The target was a bacterial helix-turn-helix transcriptional regulator: MAIFQKLASGPIAVNELARQLPVSRPAVSQHLRVLKDAGLVTDMKEGTRRLYQLDPEGVARLRAHFDQMWTKALTAFKDAAEKPTTGEKHGQPSRTRTKRL

The starting binder was an antibody Fv: VH: QVQLQESGPGLVKPSETLSLTCTVSGGSEKGVTDSWIRQPPGKGLEWIGYINSRGRPYYNPSLKSRVTISVDTAKNQFSLNLNSVTAADTAVYYCARRSKVRDPSYPRWVLREVWGQGTPVTVSS VL: DIVMTQSPLSLPVTPGEPASMSCRSSQSLVDEMGDSYLDWYLQKPGQSPQLLIYLASKRASGVSDRFSGSGSGTNFTLKISRVEAEDVGVYYCMQALGEEYTFGPGTKVDIK

A model of the two together, with the target as the first chain:
């Protein structure tokens, strides 16, 4: 998560990112590759360097995915909470009538 | 769809400045890299330079002293100036834009690069 | 200065069969992330160049899966799994590691 927070501050090269964090350079490179493959980070060439930053579109898609999961979870809790606690059926006629005009 | 079109004079006298403009239409791409490339008659490709989305230009070392690439973001254009031309600068000149696009099936970017049709430039008295 | 070479300079091909060509750089094209910055282009007769492959092995948007790139460091290969008549043209490799980009001399692909 520290890498993600540093990237949120703007574009940064791998060696500068590694200098600011208490992790090895190979570990920084490995995490950046995972984030890049997941579409959360993008890079730009600047001379012989590559600057890395958060990809706003990728982050937005991840947030939308979590929002969808949360909505499904709330709906499931709502359905469970509104379900009758006693399941005994008294033979009441179940009348589903769709009135068509 | 992104389209690029080179414009400028087709004939330039020796010792003068070659000035070309590339107009980009049909897109609103971000984080792009814009390049100038040339091809002398019957020969291979030579990259002249590029400018990144932060406005940083980088030039072919053999041309660096004579070349300037600039951007006009309001007009969605980028330009080439090549000073003190000689017959050796006779070529077809291309502009190109490299951008990252998403495939709907994948979370990561793929590259797309669009080239103009090329504009022939002759350096002659 | 990174020098790019290509072989063969002329490659006669037969439609329906595979084809292969090589590119070599004078210096390693590997960056600090382990990626090889080698691109492949095709220039069909009378047309502008088009990007085929970037980072040695990744296909650009819209490029047929008949094209594949391989290699790392200083030695690279472009393969066409089944040659079609539309594949005729000059294939250039290009290094994209340095501050500037450098093209190879090209491999001219023609139908036999």

Numbering runs sequentially along each chain, and residues without a heavy-chain or light-chain label belong to the target. The site comprised a strand and turn from T42 to Y52, helices bearing R25 and R33, and a patch around D55, E57 and R61. The heavy chain covered the acidic D43, E46 and D55, while the light chain faced the basic R25, R33 and R50, and both reached K45. All structures and outcomes here came from computational prediction, and none was confirmed by experiment.

The first mutant, heavy-chain S53→P / light-chain E32→D, scored above the starting design. Proline packed against target M44, which serine had only grazed. The shorter aspartate gave up V14 but kept the salt bridge to R25 and added a backbone hydrogen bond to it. Either swap could have helped, and both entered the baseline, the best design so far.

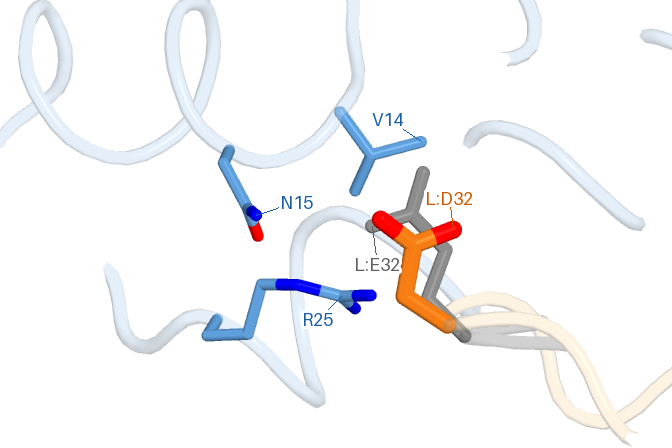
Light-chain E32→D near target V14 and R25, with the old side chain gray, the new one orange and target residues blue. Only one of the repeated predictions is pictured each time, with dashes for its possible hydrogen bonds; the text follows the consensus of the predictions, so the two can differ.

Heavy-chain R54→G / Y58→E / R108→G was computed to be strongly unfavorable. No reliable pose emerged, leaving only the old contacts as a guide. Heavy-chain R54 had paired with target E46, and heavy-chain Y58 had lain against E46 and G47. Removing both while introducing an acid near E46 probably disrupted that patch.

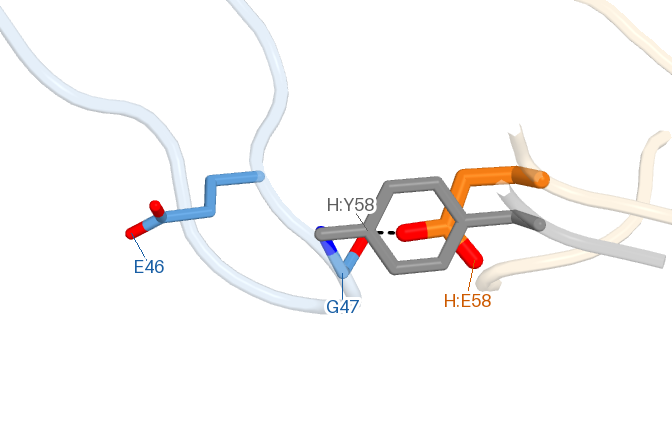
Heavy-chain Y58→E beside target E46 and G47.

Heavy-chain R54→M / P107→R / light-chain L55→V gave a large predicted loss. Methionine preserved packing on target M44 but could not form the E46 salt bridge, and neighboring contacts with E46 also lapsed. Replacing proline removed a backbone hydrogen bond to R61, while the light-chain position made no lasting contact. Packing alone apparently could not replace these polar interactions.

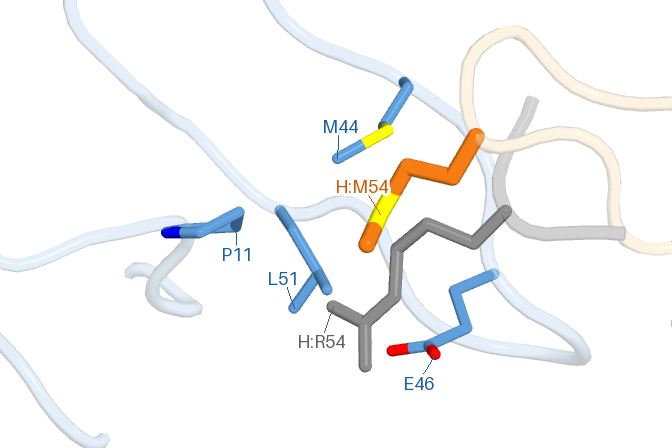
Heavy-chain R54→M near target M44 and E46.

Heavy-chain R102→S / light-chain G34→V scored below the baseline. Arginine had bridged target D55 and E57, whereas the small, neutral serine merely brushed R61. The valine gained a backbone hydrogen bond to R33, but the lost charge pairs plausibly mattered more.

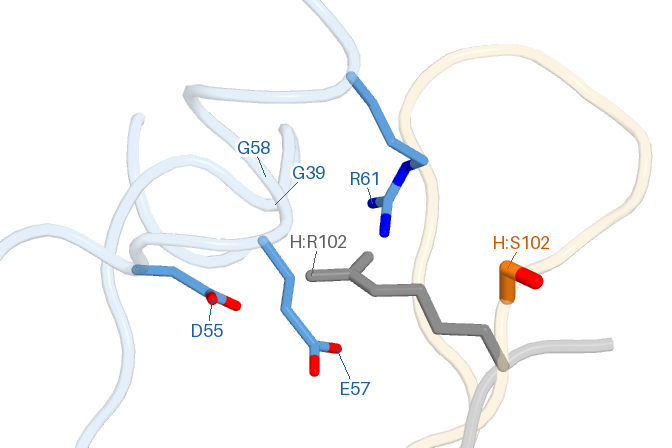
Heavy-chain R102→S near target D55, E57 and R61.

With heavy-chain R102→Y / light-chain L97→V, the antibody was less likely to bind, by the model. Tyrosine lost the same salt bridges and found no stable partner. Valine retained the backbone hydrogen bond to target K45, making the heavy-chain swap the likelier cause.

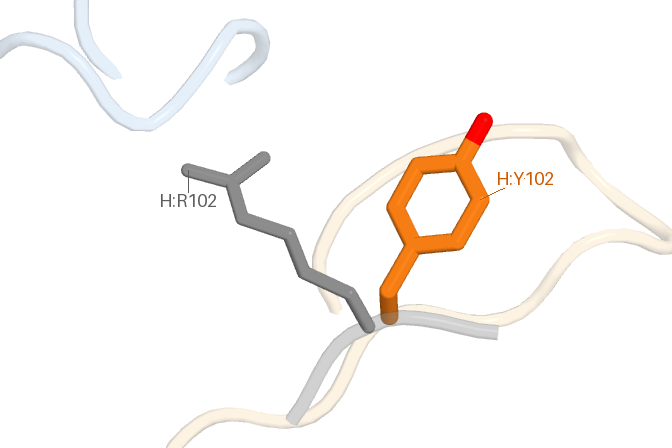
Heavy-chain R102→Y, with the old binder superimposed on the new pose.

Heavy-chain W109→K / light-chain E99→T scored about level with the baseline. Lysine exchanged tryptophan's packing on target K36 for salt bridges to D55 and E57, and threonine kept the contact with G47. The new charge pairs may only have repaid the lost packing. Neither swap was kept.

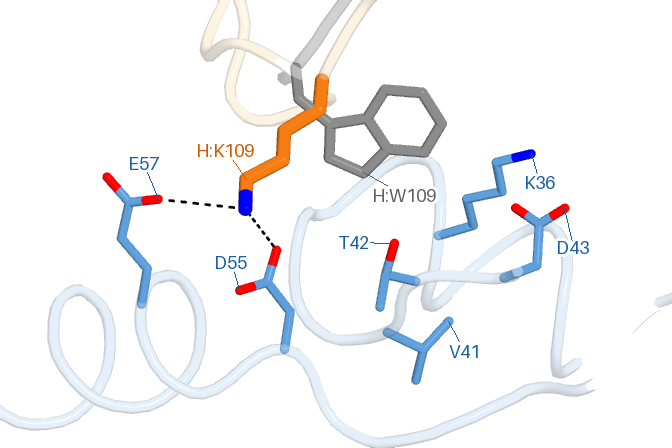
Heavy-chain W109→K among target K36, D55 and E57.

A predicted gain came from heavy-chain K30→R / light-chain M33→L / A60→V. Only light-chain position 33 held a steady contact. Leucine released target V14 but stayed against S29, L32, R33 and Y52, while the adjacent light-chain D32 picked up V14 and a backbone hydrogen bond to S29. The branched, less flexible side chain may have seated the loop better, although its effect was not isolated. All three swaps joined the baseline.

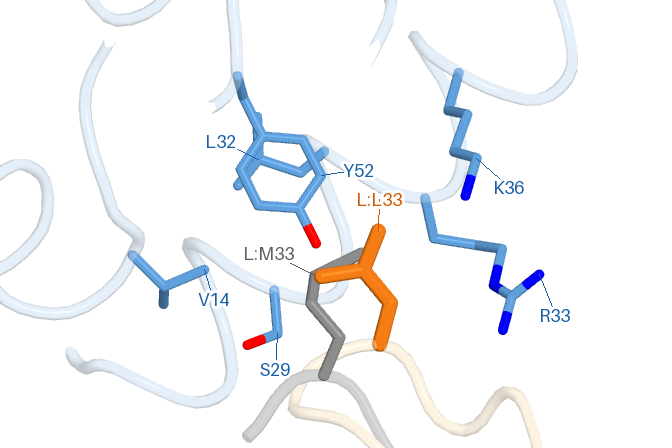
Light-chain M33→L among target S29, L32, R33 and Y52.

Heavy-chain R102→Y / light-chain A96→D left the prediction essentially unchanged and was set aside. Tyrosine rested against target R61 but lacked arginine's salt bridge to D55. Aspartate added salt bridges to K45 and R50, so opposing effects may have cancelled.

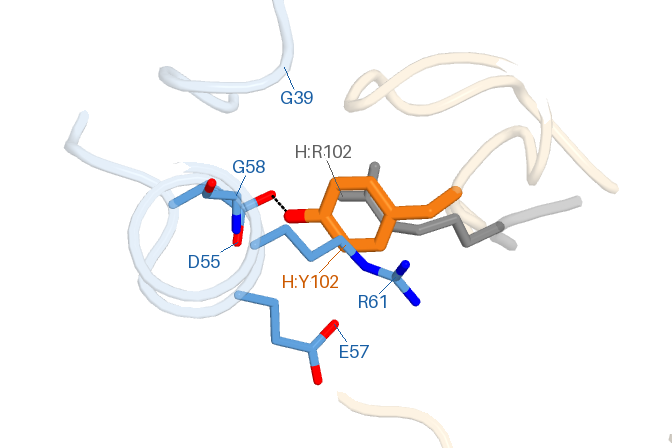
Heavy-chain R102→Y near target D55 and R61.

Heavy-chain G31→L / R102→Y was computed to be unfavorable. Leucine reached target T42, which glycine had not, but tyrosine again forfeited the D55 salt bridge. The added packing seemed insufficient to cover that loss.

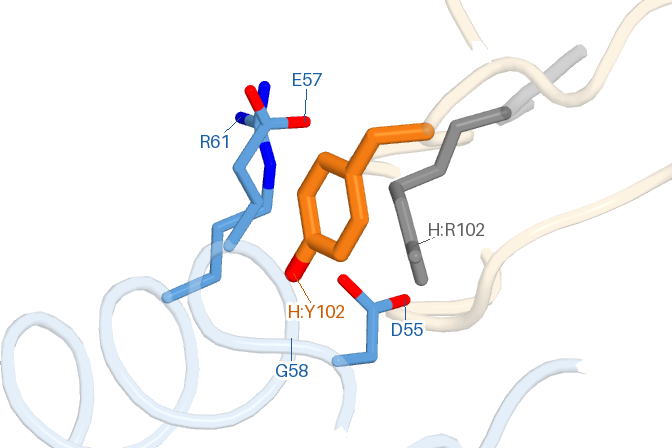
Heavy-chain R102→Y beside target D55, E57 and R61.

Heavy-chain G31→L / P104→E / light-chain A56→G brought no clear predicted change and was not retained. Leucine again met target T42, glutamate only skimmed R61, and the light-chain position stayed off the interface. This suggested that leucine was tolerated and that tyrosine had caused the preceding loss.

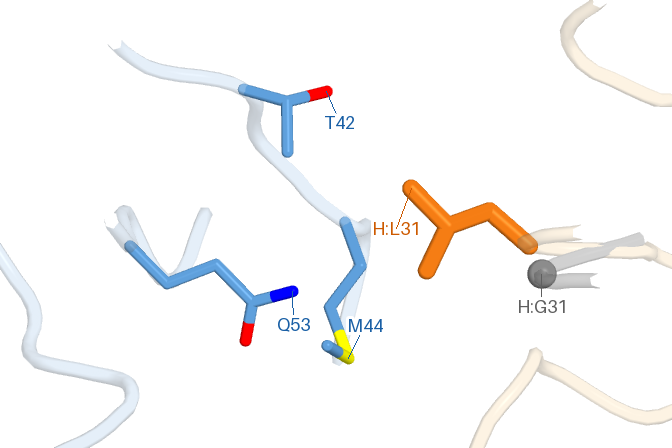
Heavy-chain G31→L near target T42 and M44.

Heavy-chain Y50→L / Y58→F / light-chain L33→S scored far below the baseline. The two tyrosines had covered target K45, E46 and G47, and neither replacement held a contact. Phenylalanine lacks the hydroxyl that could bond to the G47 backbone. Serine hydrogen-bonded to Y52 but abandoned leucine's packing along the helix. With both chains disturbed, no single swap could be blamed.

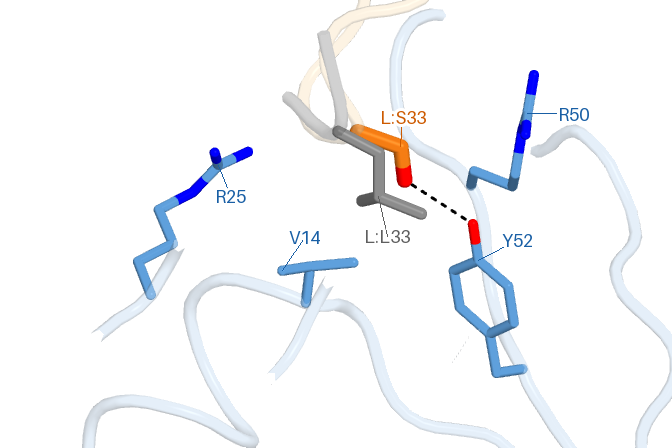
Light-chain L33→S near target R50 and Y52, with the old binder superimposed on the new pose.

For heavy-chain Y58→L / light-chain D32→G, the predicted loss was large. Leucine scarcely reached target G47, losing the ring's packing and the hydrogen bond. Glycine kept the backbone bond to S29 but had no side chain for V14 or R25. Either loss could have been costly.

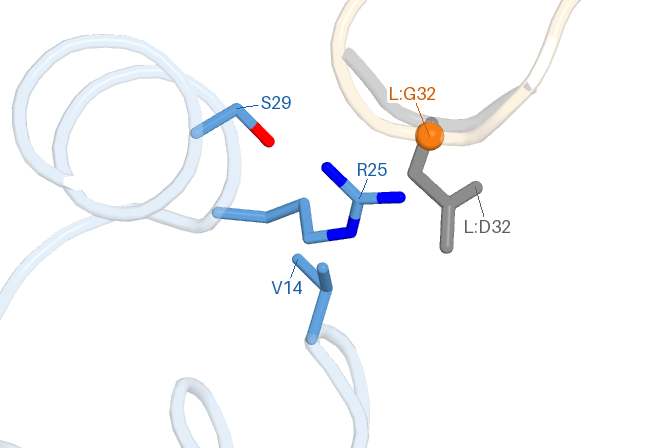
Light-chain D32→G near target V14, R25 and S29.

Heavy-chain R54→G / light-chain Y37→I was much less likely to bind, by the model. Glycine lost the salt bridge to target E46 and most contact with M44, while isoleucine could not reproduce tyrosine's hydrogen bond to R50. Every mutant lacking heavy-chain R54 had fallen sharply, implicating that arginine, though always alongside other swaps.

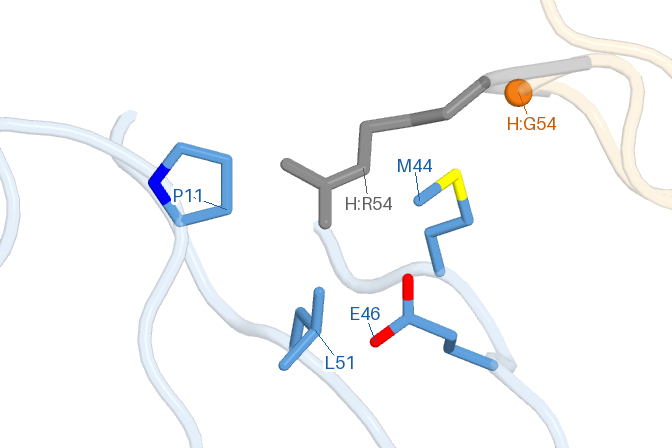
Heavy-chain R54→G beside target M44 and E46.

Light-chain D31→Q / A96→D was computed to be roughly neutral, and the baseline stood. Glutamine bonded to the backbone of target T48, and the new aspartate again bridged K45 and R50. As before, however, light-chain L97 and Y37 lost their hydrogen bonds to those two residues. The aspartate appeared to compete for partners that were already engaged.

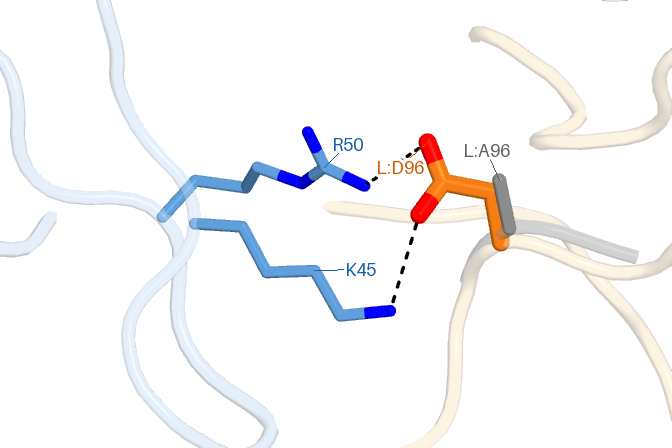
Light-chain A96→D near target K45 and R50.

Light-chain Y37→H / Y101→N was computed to be favorable and became the baseline. Histidine preserved both the packing and the hydrogen bond at target R50 with a smaller ring. Asparagine replaced packing on K45 with a hydrogen bond. Compact polar groups may have suited these basic residues better, although the two contributions were not separated.

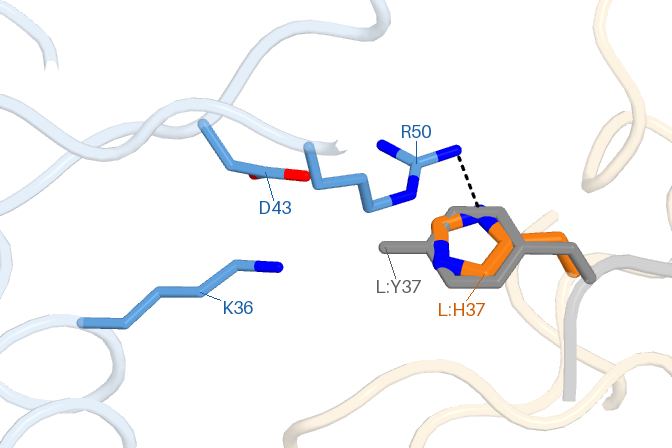
Light-chain Y37→H near target K36, D43 and R50.

Heavy-chain R102→K / light-chain L33→Y / L97→M produced a large predicted loss. Despite its positive charge, lysine did not keep the salt bridge to target D55, and it remained near the like-charged R61. Tyrosine reached R50 but lost L32 and the backbone bond to R33, perhaps because its ring was too bulky for leucine's place. Methionine made only glancing contacts, like the residue it replaced.

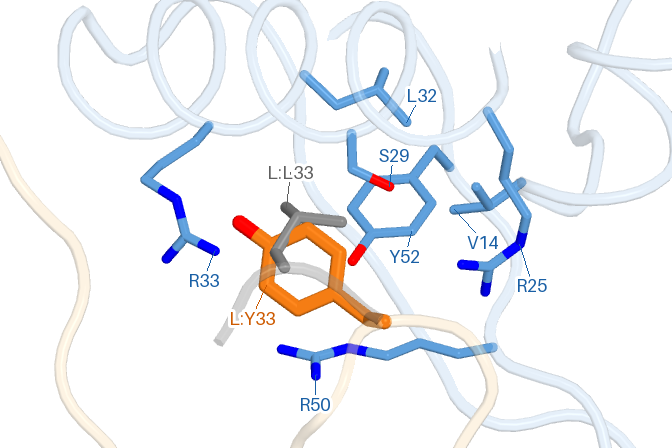
Light-chain L33→Y among target L32, R33, R50 and Y52.

Heavy-chain N52→M / P107→E scored far below the baseline. Asparagine had hydrogen-bonded to target E46 and the K45 backbone, a role the nonpolar methionine could not fill. Glutamate lost proline's backbone bond to R61. The pose shifted and packing on M44 and K45 disappeared, suggesting that the original bonds had helped to position the antibody.

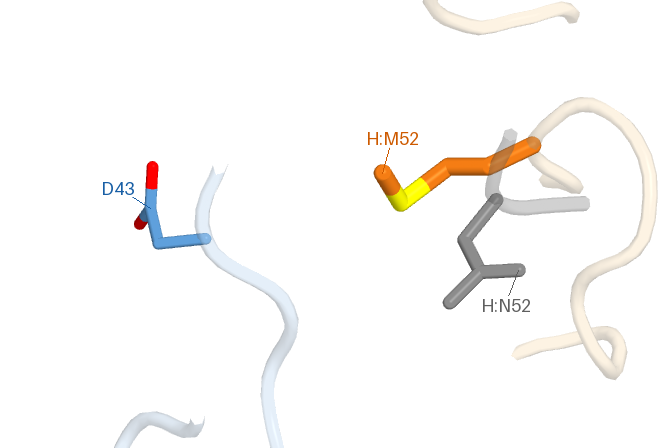
Heavy-chain N52→M near target D43, with the old binder superimposed on the new pose.

The best design carried heavy-chain K30→R / S53→P and light-chain E32→D / M33→L / Y37→H / A60→V / Y101→N. It scored far above the start, and its interface was predicted with moderate confidence. Its sequence was: VH: QVQLQESGPGLVKPSETLSLTCTVSGGSERGVTDSWIRQPPGKGLEWIGYINPRGRPYYNPSLKSRVTISVDTAKNQFSLNLNSVTAADTAVYYCARRSKVRDPSYPRWVLREVWGQGTPVTVSS VL: DIVMTQSPLSLPVTPGEPASMSCRSSQSLVDDLGDSHLDWYLQKPGQSPQLLIYLASKRVSGVSDRFSGSGSGTNFTLKISRVEAEDVGVYYCMQALGEENTFGPGTKVDIK

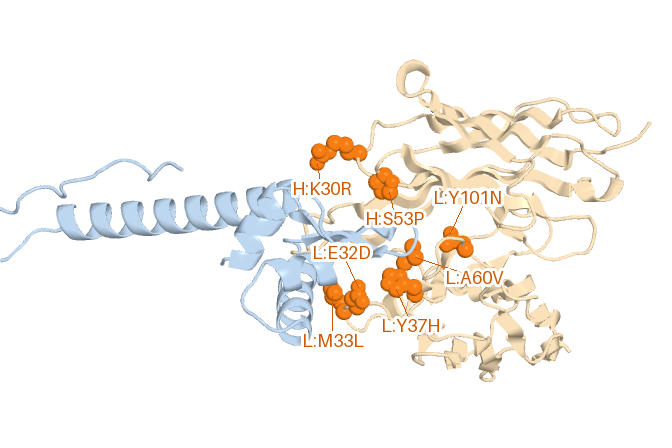
The final complex, with the target pale blue, the binder pale orange and side chains that differ from the start as orange spheres.

Against this target, the predictions favored a heavy chain that gripped M44 to G47 through both packing and polar bonds. That meant tyrosines at heavy-chain 50 and 58, a hydrogen-bonding asparagine at heavy-chain 52, proline at heavy-chain 53 and an arginine at heavy-chain 54 to pair with E46. Heavy-chain K100 and R102 answered D43 and D55, and heavy-chain P107 offered its backbone to R61.

On the basic side of the site, the predictions favored a short acid at light-chain 32 for R25, a medium-sized aliphatic residue at light-chain 33 against L32 and Y52, and compact hydrogen-bonding residues at light-chain 37 and 101 for R50 and K45. They disfavored mutants that stripped E46 of its partners or put serine or tyrosine at light-chain 33, and no mutant that replaced heavy-chain R102 improved. Extra salt bridges brought no predicted gain when they came at the expense of existing contacts.